# Substitutions in a minibinder against a ParB/Sulfiredoxin domain-containing protein

The starting design was an 89-residue minibinder that laid three helices against a ParB/Sulfiredoxin domain-containing protein from Pseudomonadaceae. All structures were computed, and every effect on binding was a judgment drawn from a predicted interface, not a measurement.

Target sequence: MTHATAIQTNKLIGNRRRPAPPSQAKVAAMVDSIRTLGRIVEPLVVRPVAGGLYEIVQGETRWMAAKQLNIEIIPVQVIPFDDHESSIVSVIGNLNREAIQPSEVVTWLESAVSEFGVNAAEIVMEMLPALREIAASHPEQKDRINAILLSCGVEQDEGNTDEA

Starting binder: SKEYLEKVAKNEILGKMIFLGKYLLSIARFEKENPDAEEKKKDIEEAKKELKELRKEVREGYFNPEEFSANNFVIKLVKIIRLHRRIMQ

Here is the predicted structure of the unmutated complex.
């Protein structure tokens, strides 16, 4: 469902909710990408706001790179997000600035399994590769992760596991 | 362009996994507390379907972050947000 259109770069405004500027490294990499490809390939996602302007919902790095390159017309998908929807998306966009601690992931999954049982097992299974990486890189979480997996019926038999 | 950037991208994907999981559990809690809400069943089934599809895309992005589309994620998330609001109202 892509209705990409071209909008003047100066009609875009940054995400006012909780804007975290993209890192200089990300913007520089984007500038290099646009120079190599000769255009911005993936449209930004924007929403209409007052004054004939458009608020960026996704693609602030592309917008900043476009301004640095003096690109006057930028490809966008215009989707009328309301303020509530935009604020939720902004929270997710800021997650990359706050490293999620392995203990927080494990704690949240423990709570989910305790409250929802089988319904949480689906989430645990989807996160299994990430849980295995956490267990490898953070041995202090390994017993907790193994307990979560056991509670969801996931066997941890690696050929040497106790039969208990 | 470094190992650091890959680690950051995986951390972003992990955050999205948790965020979608919270929506799934919120719907599960609503169902547990409102087993007779017949008028919500269509929206619940659609929200579960959309969550399942988006969670699959996010899981695949964990292994291949450079192929993950943040735009597509946002667009599909808004549909889930709207369904969730209709369920909870």

Helix 1 of the binder covered a largely hydrophobic surface that included target I92, V105, W108, F116 and I123. Helix 2 presented arginines to target E122 and E126. Helix 3 ran from a polar site around target E42 and R62, past target F81 and V89, to the acidic target residues D82 and E85.

Each variant was built on and compared with the template, meaning the best design up to that point. Residues belong to the binder unless marked as the target's.

## N11I + N71W

N11I + N71W reduced predicted binding. N11 had hydrogen-bonded to the backbone of target I100, which an isoleucine side chain cannot do. At the start of helix 3, W71 packed against target E42 and Q77 but gave up asparagine's hydrogen bonds to target P43 and R62. Either loss of polar anchoring could have been responsible.

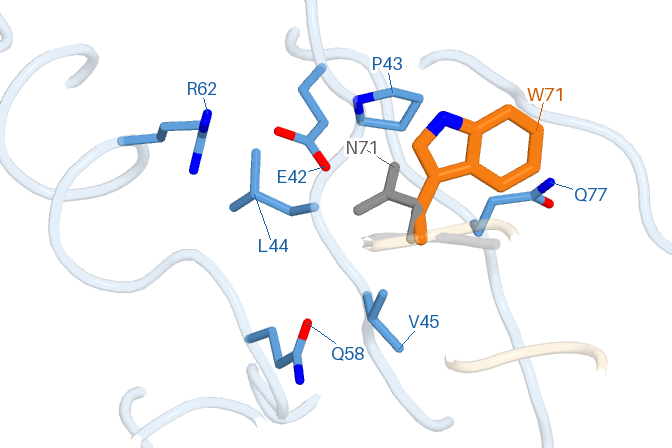
N71W near target E42, P43, R62 and Q77, with the old side chain gray, the new one orange and target residues blue. In every panel, a dashed line is a polar contact in that particular model; the description keeps to bonds found in a majority of the models.

## K56E + R59D

The helix 2 pair K56E + R59D ranked worse. K56 had only grazed target E126, and E56 made no lasting contact. R59, however, had formed a salt bridge with that glutamate, and aspartate put a negative charge beside it. Turning attraction into repulsion was the likely cost.

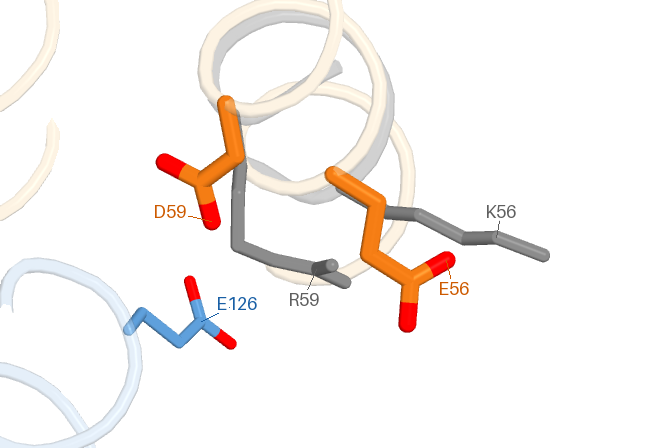
R59D and K56E beside target E126.

## L24A + V78L

L24A + V78L outperformed the starting design in silico and became the template. Alanine removed the contact between L24 and target I123, while L78 kept valine's partners, target F81 and E85. The longer leucine may have filled that space better, but the contacts did not show which substitution helped.

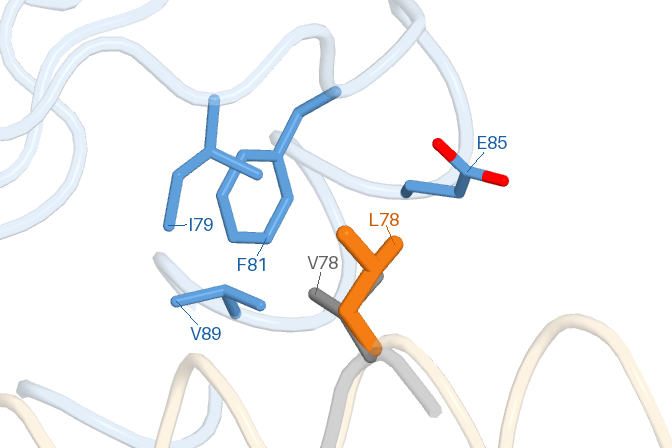
V78L among target I79, F81, E85 and V89.

## F73M + I81W

The calculation disfavored F73M + I81W. On helix 3, the F73 ring had rested on target I92, whereas methionine lay against the polar target N96. W81 kept target I88 and also reached target I92, but F19 lost its contact with target I88. Removing one ring or crowding in a larger one may have unsettled this hydrophobic cluster.

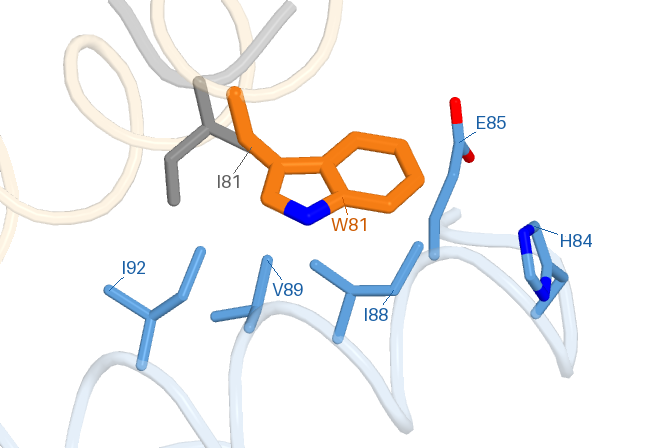
I81W facing target E85, I88, V89 and I92.

## E12T + R55K

With E12T + R55K, the modelled interface deteriorated. T12 still touched target N96, and K55 preserved arginine's salt bridge to target E126. Farther away, N71 lost a hydrogen bond to target E42. The contacts at the substituted positions offered no clear explanation.

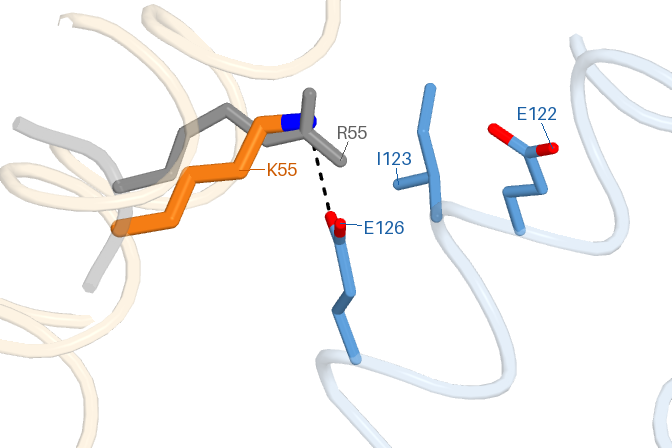
R55K next to target E122, I123 and E126.

## R29H + N71D

R29H + N71D left predicted binding about unchanged, and the template was kept. H29 stayed against target F116 without arginine's salt bridge to target E115. D71 lost asparagine's hydrogen bonds to target E42 and P43 and sat near the negative charge of that glutamate. Its new salt bridge with target R62 may have compensated.

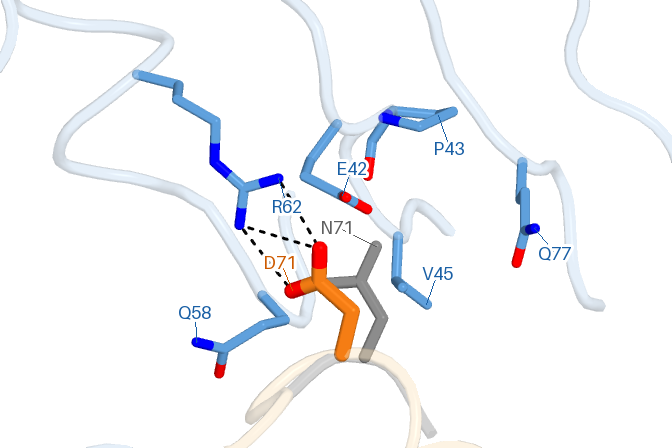
N71D with target E42, Q58 and R62.

## E12Y + K22F

E12Y + K22F underperformed in silico. Y12 leaned on target N96 as glutamate had, while F22 only brushed target W108, against which lysine's long chain had packed. Helix 1 thus exchanged two charged side chains for aromatic rings that found no new partners, possibly leaving them unfavorably exposed.

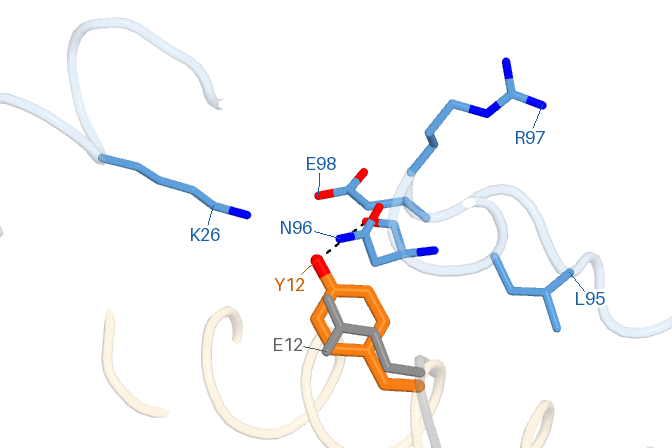
E12Y near target K26, N96 and E98.

## L78V + R82Y

Predicted binding was reduced by L78V + R82Y. The restored V78 still met target F81 and E85. Y82 lost both of arginine's polar links, a salt bridge to target E85 and a hydrogen bond to the backbone of target P80, and R85 also lost its bridge to target E85. Disruption of this network was a plausible cause, though the shorter valine may have contributed.

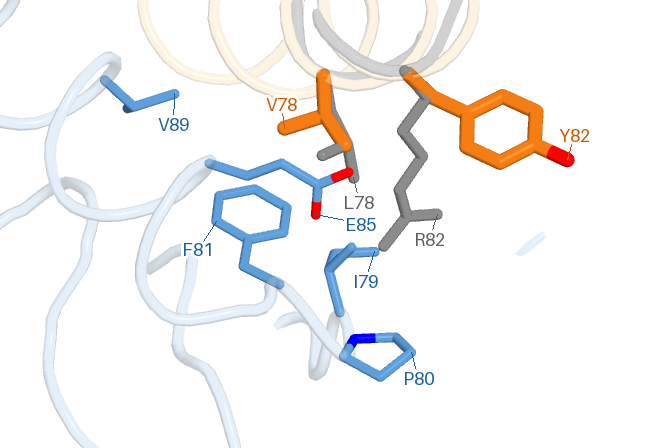
L78V and R82Y beside target P80, F81 and E85.

## K16R + F19V

K16R + F19V ranked about level with the template and was not carried forward. K16 had packed against target I92, and F19 against target I88 and I92, but both replacements only skimmed target I92. The lack of a penalty suggested that the large ring at position 19 was dispensable.

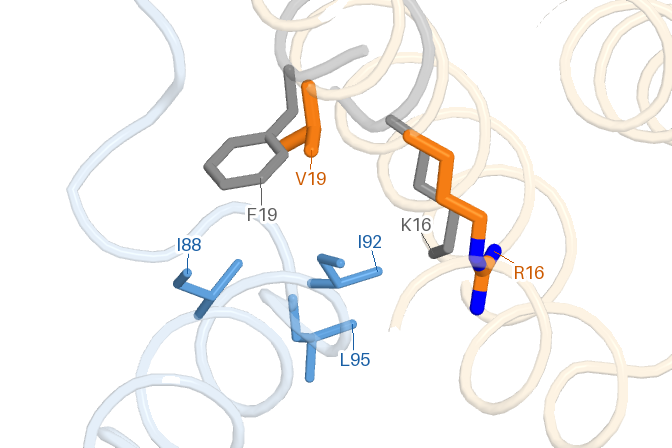
F19V and K16R facing target I88, I92 and L95.

## L25W + L77T

L25W + L77T ranked worse. W25 retained leucine's contacts with target A112, F116 and I123 and exchanged target N119 for target W108 and A120. On helix 3, T77 touched target V89 where leucine had touched target I92. Tryptophan may have been too bulky, or threonine too small and polar for its hydrophobic surroundings.

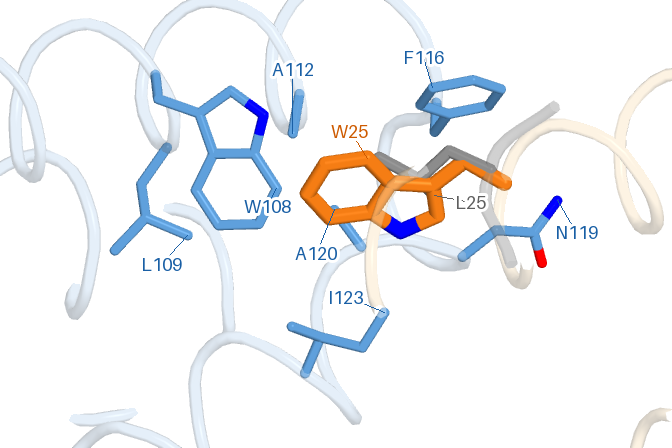
L25W among target W108, A112, F116, A120 and I123.

## G21I + V74T

G21I + V74T was disfavored by the calculation. I21 reached target I123 and M127 where glycine had made little contact, but L25 lost target N119 and I123, suggesting competition for space. T74 hydrogen-bonded to target Q58, already a partner of valine, yet placed a polar side chain against target F81 and V89. The new bond may not have repaid the cost of burying a hydroxyl.

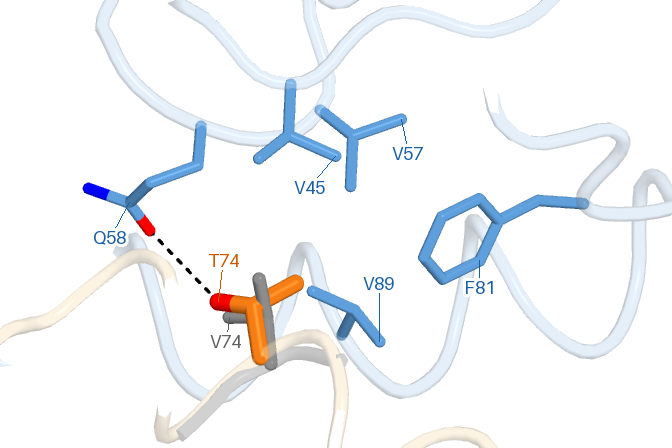
V74T with target V45, Q58, F81 and V89.

## K22S + A70Y

Predicted binding was essentially unchanged with K22S + A70Y, so the template stayed. Serine gave up most of lysine's contact with target W108, although L25 now reached that ring and perhaps made up for it. Y70 lay against target Q58, as alanine had, and its extra bulk found no further partner.

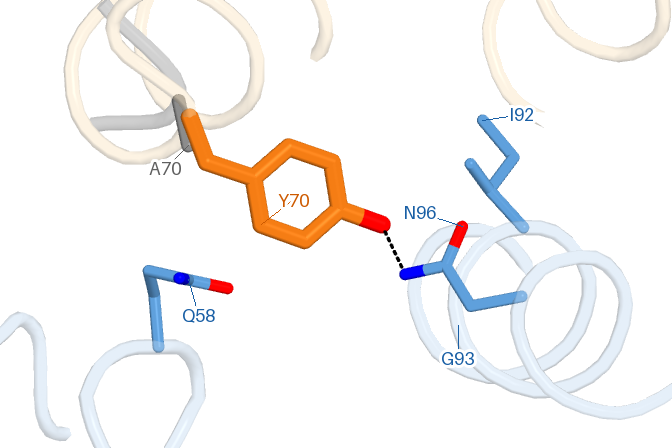
A70Y near target Q58, I92 and N96.

## R55L + R59H

The modelled interface deteriorated with R55L + R59H. Both arginines had formed salt bridges to target E126. L55 scarcely reached it, while H59 hydrogen-bonded to the backbone of target E126 and A130 and packed against target M127 and P129. Y62 also lost its hydrogen bond to target E133. Histidine's new contacts apparently could not replace the charge pairing.

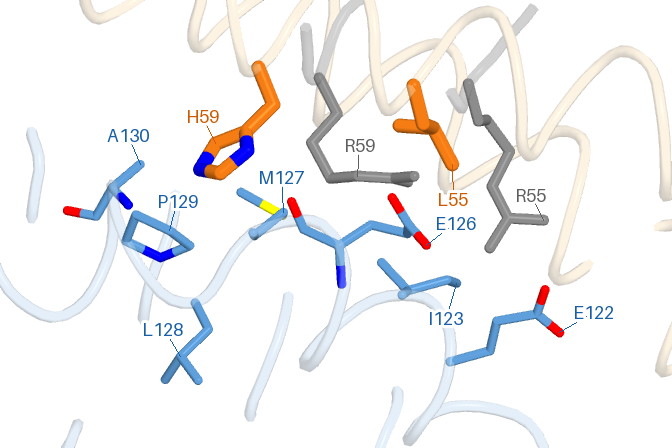
R59H and R55L along target E122, E126, M127, P129 and A130.

## A28L + N71D

A28L + N71D performed much like the template in silico and was not retained. L28 touched target F116 instead of alanine's partner, target N119. D71 again traded asparagine's hydrogen bonds for a salt bridge to target R62 while lying near target E42, consistent with attraction and repulsion roughly balancing there.

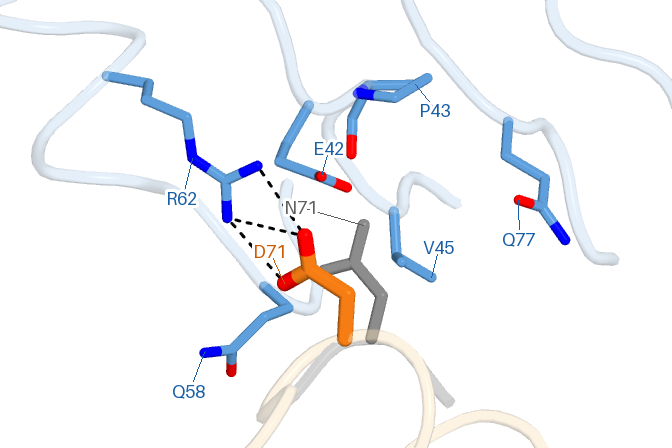
N71D among target E42, V45, Q58 and R62.

## F19A + A28H

F19A + A28H improved predicted binding and became the template. A19 still touched target I92 but no longer target I88, and nearby F73 and L77 gained target G93 and V89, respectively. H28 added a hydrogen bond to alanine's simple contact with target N119. The gain may have come from that bond, from helix 3 settling once the ring was gone, or from both.

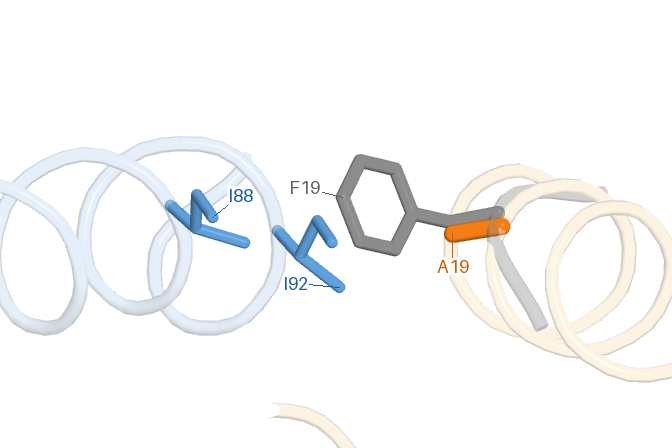
F19A opposite target I88 and I92.

## G15I + K32R

The calculation favored G15I + K32R, and both substitutions were carried forward. Glycine had hardly touched the target loop, whereas I15 supplied a hydrophobic partner for target I100. Farther along helix 1, K32 had made no stable contact, but R32 joined R29 in pairing with target E115. Either new interaction could have helped.

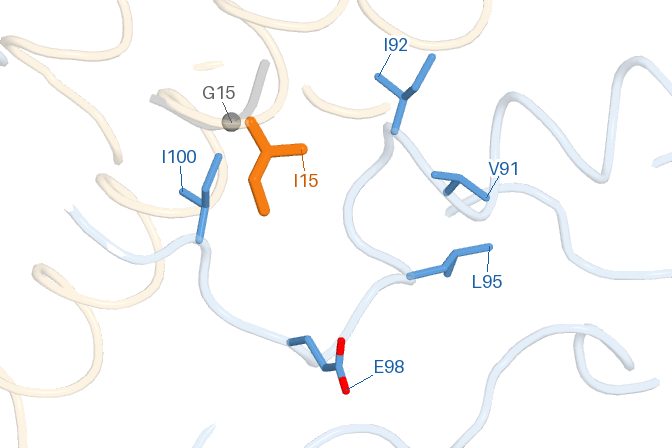
G15I beside target L95, E98 and I100.

## N11L + E67L

N11L + E67L underperformed the template in silico. Leucine lost asparagine's contact with target A99 and its hydrogen bond to the backbone of target I100. Loop position 67 had no steady target partner before or after. This pointed toward position 11, in agreement with the earlier N11I variant, although neither substitution was tested alone.

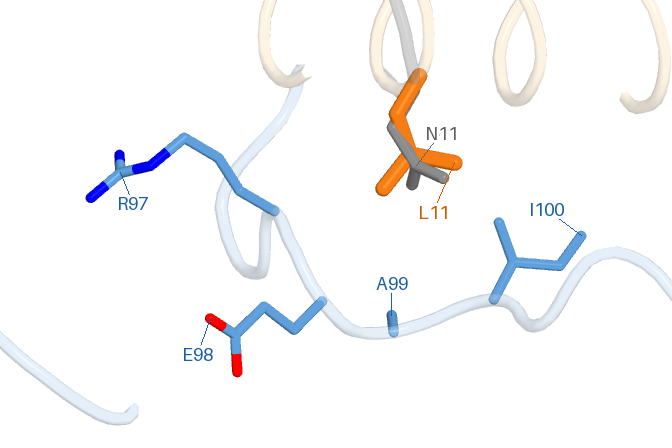
N11L next to target E98, A99 and I100.

## The design with G15I + F19A + L24A + A28H + K32R + V78L

The best design overall carried these six substitutions. It ranked far better than the starting design, and its interface was predicted with confidence.

Final binder: SKEYLEKVAKNEILIKMIALGKYALSIHRFERENPDAEEKKKDIEEAKKELKELRKEVREGYFNPEEFSANNFVIKLLKIIRLHRRIMQ

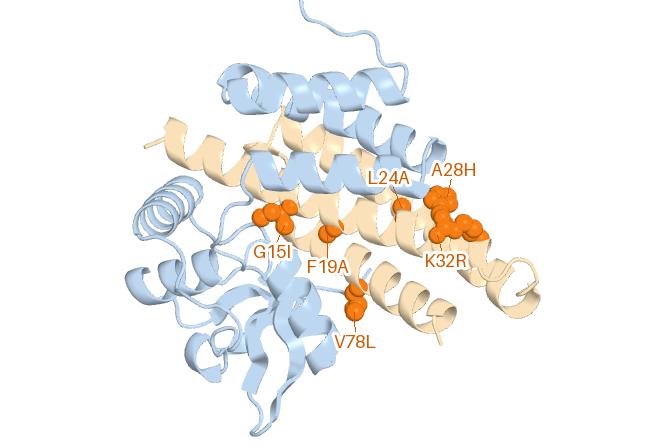
The final complex, with the target pale blue, the binder pale orange and side chains that differ from the start as orange spheres.

## What the predictions favored against this target

The predictions favored a hydrophobic center bordered by positive charge. On helix 1, I15, I18 and L25 covered target I100, V105, W108 and F116. On helix 3, F73, V74, L77, L78 and I81 covered target F81, I88, V89 and I92. Mid-sized nonpolar side chains made up most of this center, and alanine sufficed at positions 19 and 24.

Arginines suited the acidic border: R55 and R59 at target E126, R82 and R85 at target E85, and R29 and R32 at target E115, although R29 appeared replaceable. Hydrogen-bonding side chains fitted position 11, against the target backbone, and position 71, where asparagine or aspartate was tolerated. Histidine at 28 was a suitable partner for target N119.

Disfavored variants included those that removed the salt bridges to target E126 or E85, made position 11 hydrophobic, put threonine at 74 or 77, or added bulk at 21, 25, 71 or 81. Because the substitutions came in pairs, these preferences for single positions remained inferences.